Fitting an antibody to a BON domain-containing protein

The surface covered by this antibody Fv is mostly helical, with loops contributing as well. It belongs to a BON domain-containing protein from Actinomycetes, and it mixes nonpolar side chains with charged glutamates and arginines.

Target sequence: MGGIVSRADLLKVFLRPDDDLAAEIRGEVVDRLFPVSHRGVKVDVTHGVATLTGSVRDTQLIPVATRLSQAVEGVVSVNCHLEGMPST

Starting antibody: VH: EVQLVQSGAEVKKPGESLKISCKGSGYEFELRGTSWVRQMPGKGLEWMGFIRPIFSEINYAPSFQGQVTISADKSISTAYLQWSSLKASDTAMYYCARSMGLTPKSPFASWGQGTLVTVSS VL: DIQMTQSPSSLSASVGDRVTITCRASQSISNKLAWYQQKPGKAPKLLIYAASILASGVPSRFSGSGSGTDFTLTISSLQPEDFATYYCQQGEGVPPTFGQGTKVEIK

Modelled complex:
Amino acid sequence: MGGIVSRADLLKVFLRPDDDLAAEIRGEVVDRLFPVSHRGVKVDVTHGVATLTGSVRDTQLIPVATRLSQAVEGVVSVNCHLEGMPST
Amino acid sequence: EVQLVQSGAEVKKPGESLKISCKGSGYEFELRGTSWVRQMPGKGLEWMGFIRPIFSEINYAPSFQGQVTISADKSISTAYLQWSSLKASDTAMYYCARSMGLTPKSPFASWGQGTLVTVSS
Amino acid sequence: DIQMTQSPSSLSASVGDRVTITCRASQSISNKLAWYQQKPGKAPKLLIYAASILASGVPSRFSGSGSGTDFTLTISSLQPEDFATYYCQQGEGVPPTFGQGTKVEIK
């Protein structure tokens, strides 16, 4: 079998897909840590670089969200732009 | 580097208790969690359960629920698998493993060396 | 629980042979399938994840394909160090479950 491997096939072999990384960060980090405010948080992953934006109530959990996102295998770096909601 | 180092082989009698350990290093132990996998002599692999310390999260496979206790001491990055009363059918190799991702559904990227438990009458 | 069935249970092959092992899930698992190699007395080693992505340090003679329910592990040219037992594992549901294994032996 000396078939030619397509360019799309080669790309699939080398990287954990960004959509898989984003889904894991959404489900295992954002939704777990911020169950009340999770709808106000956006997760974007491009070439393994995760960016979290939005507002959360429990600001003390923002460093934890960064650490958990970094712990996902295949994530290259995390840009955490989460900020606090006005407190009562 | 990621490493999982398990406690040594055990030879026990039926009815005795046992607690084996798995020490993780080179990663965020409390965040990643640890799975336990049984391999009976000459048989395949069976996922027993999972612990992730940060959420106090423990999950068991249905066939192992109530049969073993999974615990951890996050201060020393160590997970435990424990029997209150061993049976001869508990004779097996026991592995700990770290998932690639944060859940036990993710592939197991790193494995401990295994702990052989022999329970003989 | 999602059941994983491997074929064949064992096979005999010579160095240089092309080897194909299949794995079938009892329901769709998308691409959430991993392959492991295990040698006697050793822990399993991850070879392939997401059905087709090689784990770090795995030789390119290993490849995976498939989606949904039917998956294939291929070794393009069997080497002496490849004689081992191979397991598939689904990552769609909890508990994660393994196939029963395929032993690859020297012919």
């Amino acid at each position: 079998m000396g078939g030619i491997v397509s360019r799309a096939d080669l790309l699939k072999v080398f990287l954990r897909p960004d959509d898989d990384l984003a889904a894991e960060i959404r489900g295992e980090v954002v939704d777990r840590l911020f169950p009340v405010s999770h709808r106000g948080v956006k997760v974007d992953v491009t070439h393994g670089v995760a960016t979290l934006t939005g507002s959360v109530r429990d600001t003390q959990l923002i460093p934890v969200a960064t650490r958990l996102s970094q712990a996902v295998e295949g994530v290259v770096s995390v840009n955490c732009h989460l900020e606090g909601m006005p407190s009562t | 580097e990621v490493q999982l180092v398990q406690s040594g082989a055990e030879v026990k009698k039926p009815g005795e208790s046992l607690k084996i350990s798995c020490k993780g290093s080179g990663y965020e132990f409390e965040l990643r969690g640890t799975s336990w996998v049984r391999q009976m002599p000459g048989k395949g692999l069976e996922w027993m359960g999972f612990i992730r310390p940060i959420f106090s999260e423990i999950n068991y496979a249905p066939s192992f629920q109530g049969q073993v206790t999974i615990s951890a001491d996050k201060s020393i990055s160590t997970a435990y698998l424990q029997w209150s009363s061993l049976k001869a059918s508990d004779t097996a190799m026991y592995y700990c493993a770290r998932s690639m991702g944060l859940t036990p559904k993710s592939p197991f990227a790193s494995w401990g060396q295994g702990t052989l438990v022999t329970v003989s009458s | 629980d999602i059941q994983m069935t491997q074929s064949p249970s064992s096979l005999s092959a010579s160095v240089g042979d092309r080897v194909t092992i299949t794995c079938r899930a009892s329901q769709s698992i998308s691409n959430k399938l991993a392959w492991y190699q295990q040698k006697p007395g050793k822990a399993p080693k991850l070879l392939i994840y997401a059905a087709s992505i090689l784990a770090s340090g795995v030789p390119s003679r290993f490849s995976g394909s498939g989606s949904g329910t039917d998956f294939t592990l291929t070794i393009s040219s069997l080497q002496p160090e490849d004689f081992a037992t191979y397991y598939c594992q689904q990552g769609e549901g909890v508990p994660p479950t393994f196939g029963q294994g395929t032993k690859v032996e020297i012919k």

Every structure and binding outcome here came from computer prediction, not from measurement. Residues are numbered sequentially along each chain, without an antibody numbering scheme.

In the starting model, heavy-chain Glu28 and Glu30 formed salt bridges with target Arg67, and heavy-chain Leu31, Phe55 and Leu102 supplied much of the nonpolar contact. A script chose the edits, and each mutant was compared with the parent sequence, meaning the best design up to that point.

1. Consider heavy-chain E57R + light-chain Y49F, which tended to worsen predicted binding. Heavy-chain Glu57 had formed a salt bridge with target Arg32, and light-chain Tyr49 had rested against target Arg16. Arginine at position 57 would replace attraction with repulsion, a plausible cost, but the mutant could not be placed reliably on the target.

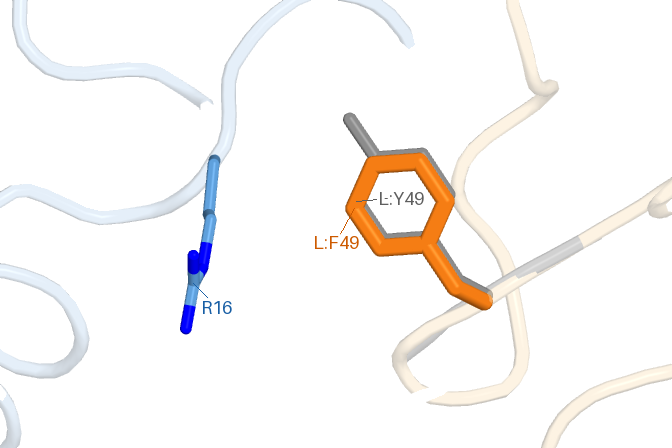
Light-chain Y49F near target Arg16, overlaid on the parent's pose, with the old side chain gray, the new one orange and the target blue. Here and below, any dashes link polar atoms that lie close in one sampled model; the text goes by what most predictions agree on, which may be fewer bonds.

2. Heavy-chain E30R + R52N + G101T, applied to the parent sequence, yielded a looser predicted binder. Heavy-chain Glu30 and Arg52 had paired with target Arg67 and Glu28, respectively, while Gly101 had only grazed target Arg16 and Glu24. No dependable pose emerged, but neither replacement at 30 or 52 could keep its salt bridge, and the new arginine may have repelled target Arg67.

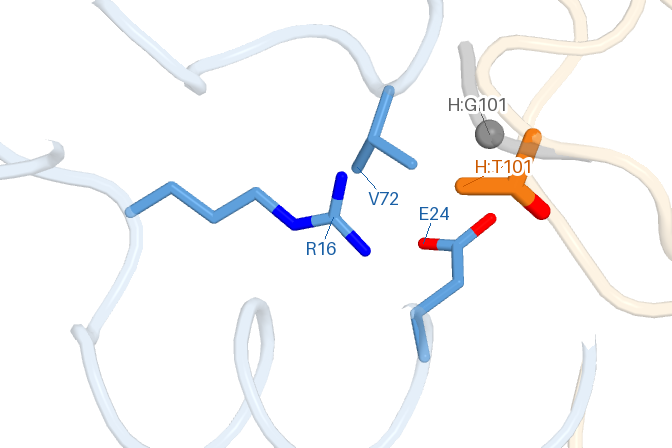
Heavy-chain G101T, overlaid on the parent's pose, with target Arg16, Glu24 and Val72.

3. With heavy-chain R98N + L102R, the binder ranked below the parent sequence in predicted binding. Heavy-chain Arg98 had formed a salt bridge with target Glu73, and Leu102 had nestled against target Glu28, Leu68 and Val72. The new arrangement was uncertain, though losing an ion pair and pushing a charge into a largely nonpolar spot could both have hurt.

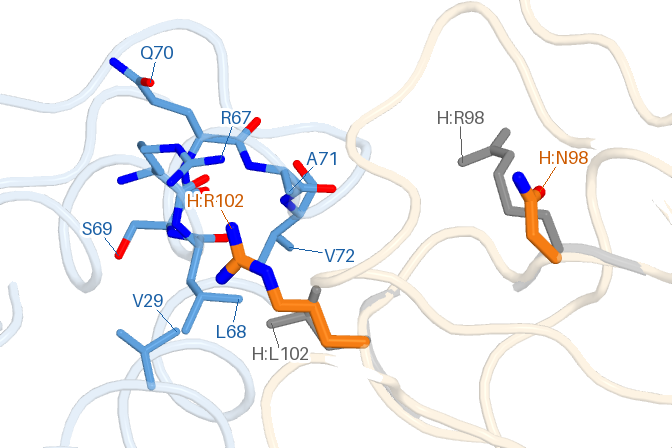
Heavy-chain R98N + L102R, overlaid on the parent's pose, with target Val29 and the stretch from Arg67 to Val72.

4. With heavy-chain L31W + R32W + S106R, the modelled binder appeared to hold the target less tightly. Heavy-chain Leu31 had lain against target Arg67 and Leu68, and its neighbor Arg32 had bonded to the target's Ala71 backbone and Glu73 side chain. Heavy-chain Ser106 had scarcely reached target Glu24. Adjacent tryptophans may have been too bulky for CDR-H1, although there was no trustworthy pose to confirm it.

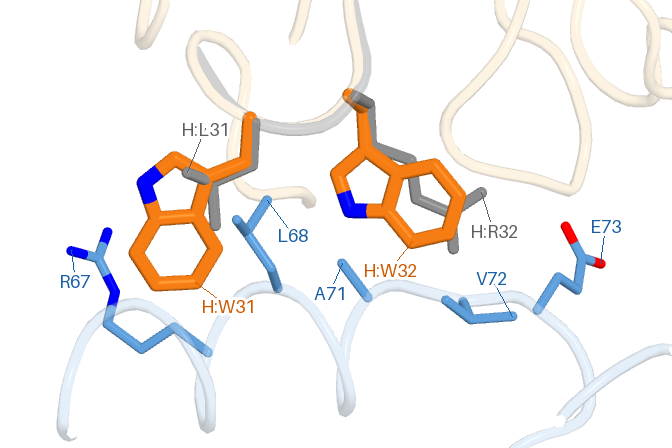
Heavy-chain L31W + R32W, overlaid on the parent's pose, with target Arg67, Leu68, Ala71, Val72 and Glu73.

5. Following heavy-chain I54D + F55P, the binder was predicted to bind more weakly. In CDR-H2, Ile54 had brushed target Val64, and Phe55 had covered target Arg32 and Leu33. The mutant's placement was unresolved. Aspartate brings a charge to a nonpolar neighborhood, while proline removes the aromatic ring and restricts the backbone, so either might have been responsible.

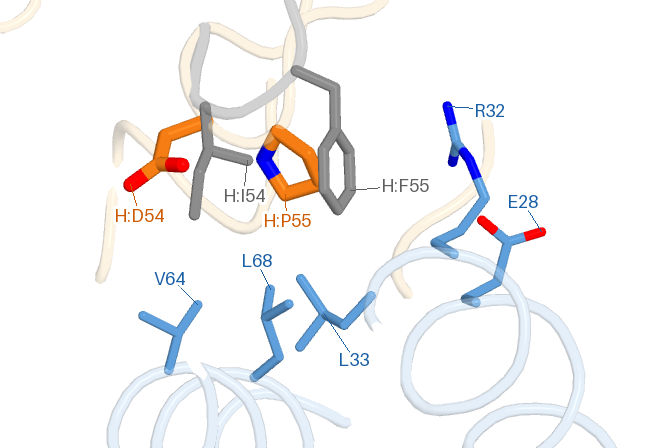
Heavy-chain I54D + F55P, overlaid on the parent's pose, with target Glu28, Arg32, Leu33, Val64 and Leu68.

6. Consider heavy-chain A109L, which tended to leave predicted binding alone. This CDR-H3 alanine had hardly reached target Glu73, whereas the longer leucine settled against it. Nonpolar contact with a charged loop residue may be worth little. The starting antibody remained the parent sequence.

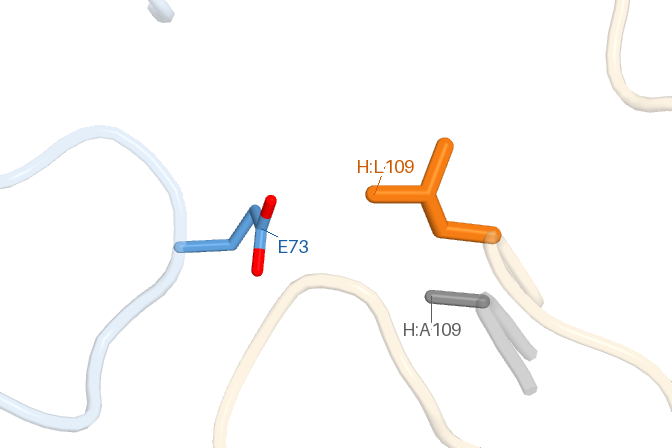
Heavy-chain A109L beside target Glu73.

7. Light-chain G91D, applied to the parent sequence, yielded a tighter predicted binder. Neither glycine nor aspartate at this CDR-L3 position kept in touch with the target, so direct contact does not explain the gain. Elsewhere, light-chain Lys32 gained a salt bridge to target Asp20, and heavy-chain Leu102 lost contact with target Glu28, suggesting an indirect adjustment of the loops. The edit was carried forward.

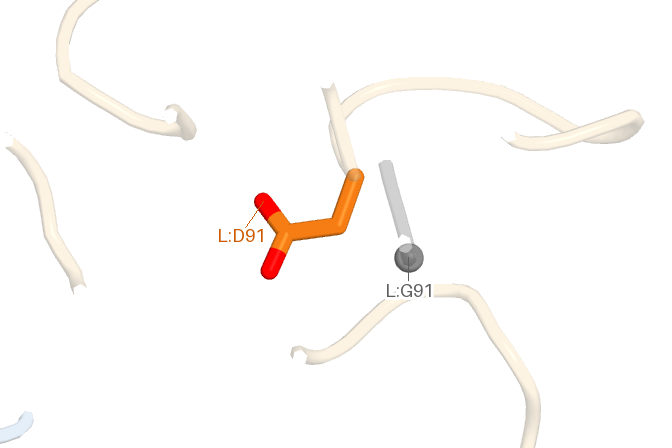
Light-chain G91D, with no target residue close enough to draw.

8. With heavy-chain R52Y + M100L + A109L, the binder ranked above the parent sequence in predicted binding. Heavy-chain Arg52 had paired with target Glu28 but also sat near the like charge of target Arg32. Tyrosine gave up that salt bridge and leaned on the target arginine, perhaps relieving repulsion. Heavy-chain Met100 had contacted target Phe14 and Glu73, with a backbone hydrogen bond to the latter; leucine lay against target Arg16 and Glu73 without that bond. Heavy-chain Leu109 also met target Glu73. Heavy-chain Thr103 gained a hydrogen bond to target Glu28, while the light-chain bridge to target Asp20 disappeared. A109L had been neutral alone, which points tentatively to the other edits, but all three were kept.

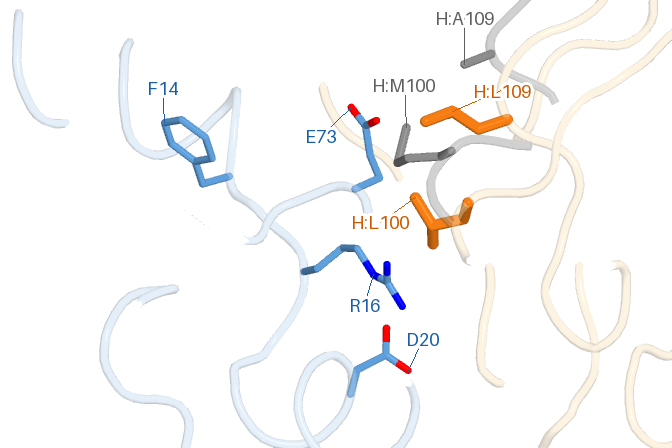
Heavy-chain M100L + A109L with target Phe14, Arg16, Asp20 and Glu73.

9. With heavy-chain R32Y + F55I, the modelled binder appeared to bind less tightly. Tyrosine preserved the hydrogen bond to the backbone of target Ala71 and packed against that residue. Isoleucine, however, only skimmed target Arg32 and Leu33, where phenylalanine had covered both along with Leu68. Heavy-chain Ile54 gained contact with target Val64, but contacts with target Arg16, Pro17 and Glu73 were lost. The missing ring is a reasonable suspect, though it was not tested alone.

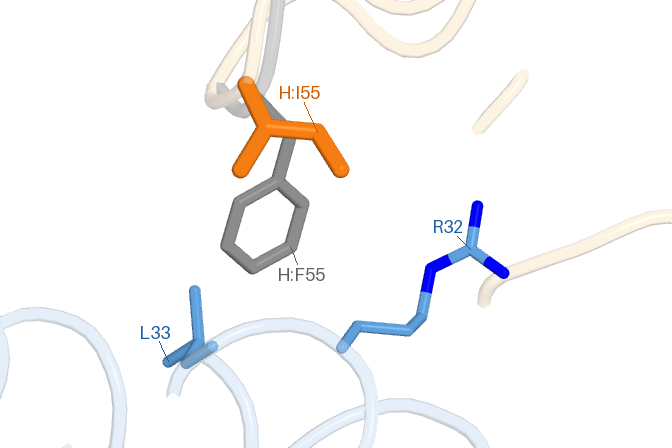
Heavy-chain F55I with target Arg32 and Leu33, the old binder overlaid on the new pose.

10. Following heavy-chain G101T + T103S, the binder was predicted to bind far more strongly. In CDR-H3, Thr101 pressed against target Glu24, which glycine had merely grazed. The smaller Ser103 gave up threonine's hydrogen bond and packing with target Glu28, and the intervening Leu102 regained contact with that glutamate. Heavy-chain Tyr52 lost its packing with target Arg32, as did heavy-chain Leu100 with target Arg16 and Glu73. Shifting bulk from position 103 to 101 may have seated the loop better against the helix. Both edits were carried forward, and neither can claim the gain alone.

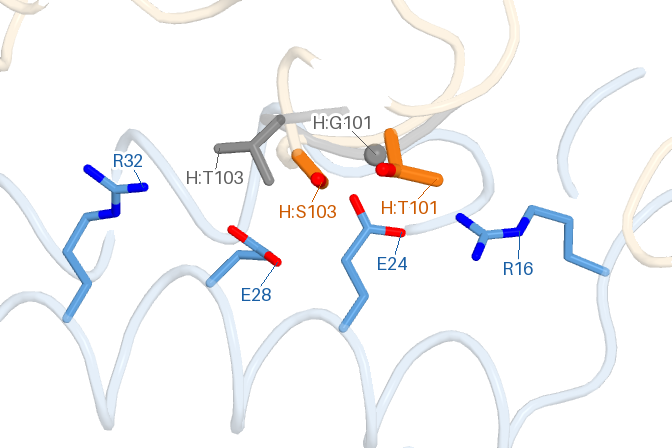
Heavy-chain G101T + T103S with target Arg16, Glu24, Glu28 and Arg32.

11. Consider heavy-chain L31F + light-chain A55L, which tended to weaken computed binding. Heavy-chain Leu31 had fitted against target Arg67, Leu68 and Ala71, and phenylalanine lost the last of these. Light-chain Leu55 reached target Phe14, where alanine had made no lasting contact, but this addition apparently did not compensate.

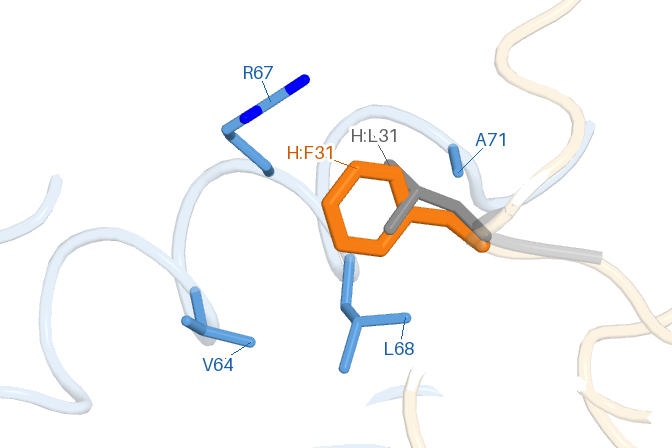
Heavy-chain L31F with target Val64, Arg67, Leu68 and Ala71.

12. Heavy-chain L31F, applied alone to the parent sequence, yielded a looser predicted binder. Contact with target Ala71 vanished again, while target Arg67 and Leu68 stayed covered. Both side chains are hydrophobic, so shape probably mattered: a branched leucine seemed to suit this helix better than a larger, flat ring.

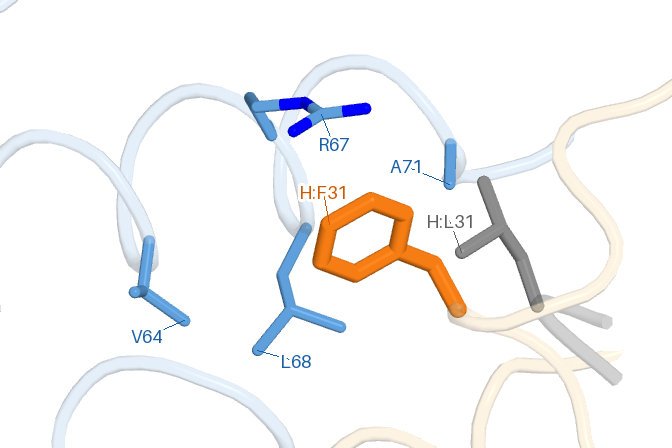
Heavy-chain L31F as a single edit, beside target Val64, Arg67, Leu68 and Ala71.

13. With heavy-chain L102S + light-chain L54Y, the binder ranked far below the parent sequence in predicted binding. Heavy-chain Leu102 had sat among target Glu28, Leu68, Ala71 and Val72, with its backbone hydrogen-bonded to target Glu24. Serine offered only a hydrogen bond to target Glu28. The binder shifted and made new contacts, including light-chain Tyr54 with target Lys12. These probably could not replace the leucine's nonpolar packing, although the edits were not separated.

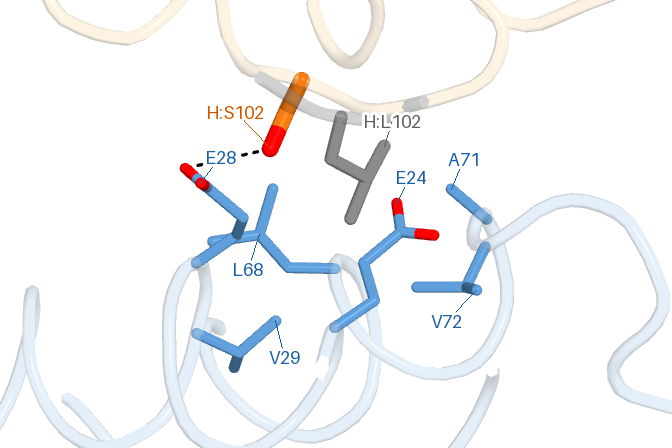
Heavy-chain L102S with target Glu24, Glu28, Val29, Leu68, Ala71 and Val72.

14. With heavy-chain I54V + S103T, the binder appeared to bind less tightly in the prediction. Valine, like isoleucine before it, made only glancing contact around target Leu68. Threonine restored the hydrogen bond to target Glu28, so an added bond did not guarantee a better design. The result fits a preference for serine over threonine at 103, but the shorter side chain at 54 could also have contributed.

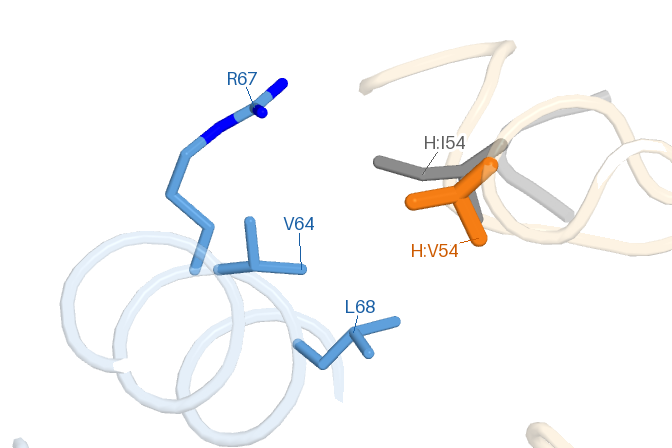
Heavy-chain I54V with target Val64, Arg67 and Leu68.

15. Following heavy-chain R32N + light-chain S56V, the binder was expected to bind far more weakly. Heavy-chain Arg32 had hydrogen-bonded to the backbone of target Ala71, whereas asparagine, perhaps too short, found no stable partner. Light-chain Val56 picked up a contact with target Phe14 that serine had lacked, and the binder moved on the target. The lost hydrogen bond may have helped hold it in position.

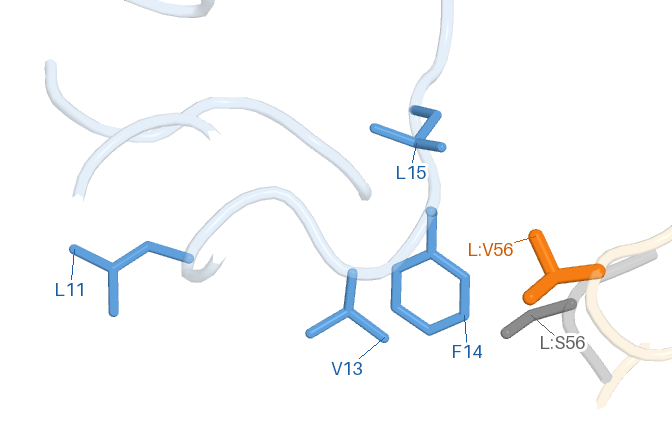
Light-chain S56V with target Leu11, Val13, Phe14 and Leu15.

16. Consider light-chain Y49F, which left predicted binding about the same. By now this framework tyrosine only brushed target Arg16, and phenylalanine made no persistent contact, so the hydroxyl seemed dispensable. That casts suspicion on heavy-chain E57R in the first mutant, although the tyrosine had been more engaged in that background. The edit was not kept.

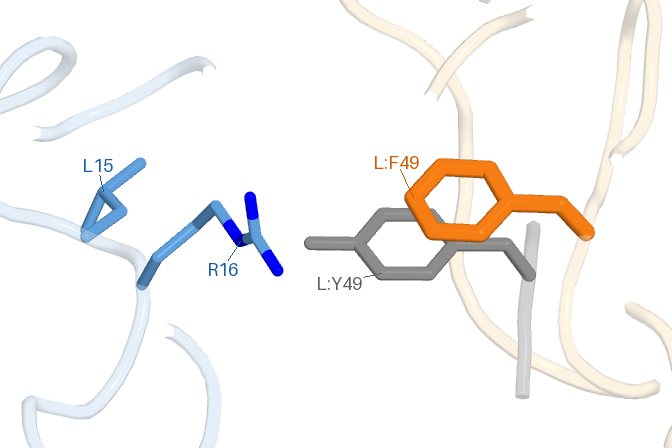
Light-chain Y49F with target Leu15 and Arg16.

17. Heavy-chain T101V + S103G + light-chain L54F, applied to the parent sequence, yielded a looser predicted binder. Heavy-chain Val101 still lay against target Glu24, and Gly103, like serine, just grazed target Glu28. The binder shifted, adding contacts such as light-chain Phe54 with target Lys12. The contacts do not explain the decline, though removing hydroxyls and adding a flexible glycine may have unsettled CDR-H3.

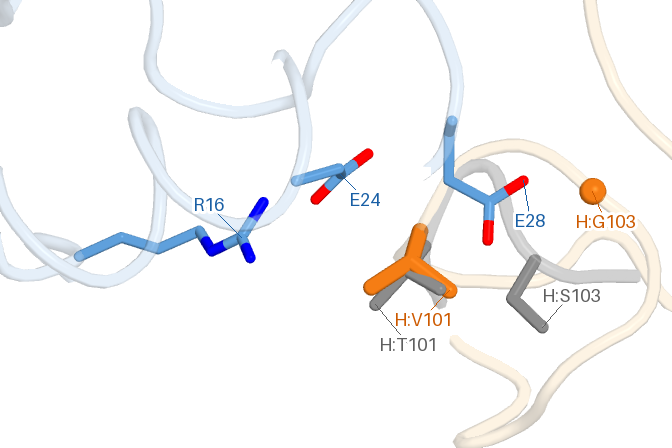
Heavy-chain T101V + S103G with target Arg16, Glu24 and Glu28.

The best design overall was mutant 10, carrying heavy-chain R52Y + M100L + G101T + T103S + A109L and light-chain G91D. Its predicted binding was far better than that of the starting antibody, and its interface was modelled with moderate confidence.

Final antibody: VH: EVQLVQSGAEVKKPGESLKISCKGSGYEFELRGTSWVRQMPGKGLEWMGFIYPIFSEINYAPSFQGQVTISADKSISTAYLQWSSLKASDTAMYYCARSLTLSPKSPFLSWGQGTLVTVSS VL: DIQMTQSPSSLSASVGDRVTITCRASQSISNKLAWYQQKPGKAPKLLIYAASILASGVPSRFSGSGSGTDFTLTISSLQPEDFATYYCQQDEGVPPTFGQGTKVEIK

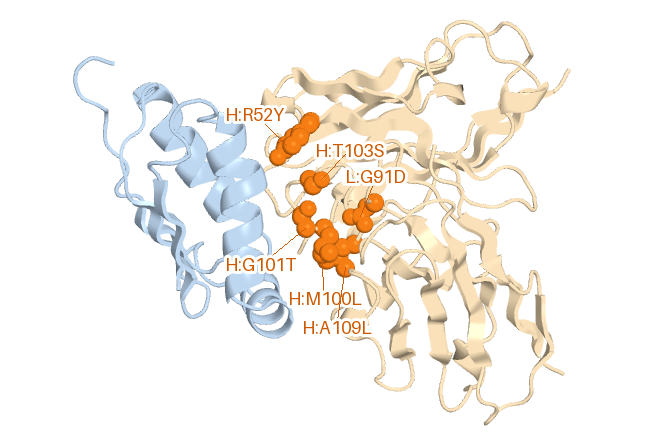
The whole final complex, with the target pale blue, the binder pale orange and the side chains that differ from the start as orange spheres.

For this target, the predictions favor an interface carried by the heavy-chain loops, with well-fitted hydrophobic side chains. These are heavy-chain Leu102 against target Glu28, Leu68, Ala71 and Val72, heavy-chain Leu31 against target Arg67, Leu68 and Ala71, and heavy-chain Phe55 across target Arg32, Leu33 and Leu68. Around them, the favored design has acids at heavy-chain 28 and 30 for target Arg67, an acid at heavy-chain 57 for target Arg32, and a long hydrogen-bond donor at heavy-chain 32 for the backbone of target Ala71. It also has threonine and serine flanking heavy-chain Leu102, an uncharged tyrosine at heavy-chain 52, and an aspartate at light-chain 91 that seems to help indirectly.

The predictions argue against phenylalanine at heavy-chain 31. Less certainly, because those edits came in groups, they argue against a charged or small polar residue at heavy-chain 102, losing the ring at 55, shortening 32, or reversing the charge at 30 or 57. Extra light-chain contact with target Lys12 or Phe14 never made up for disturbing the heavy-chain fit.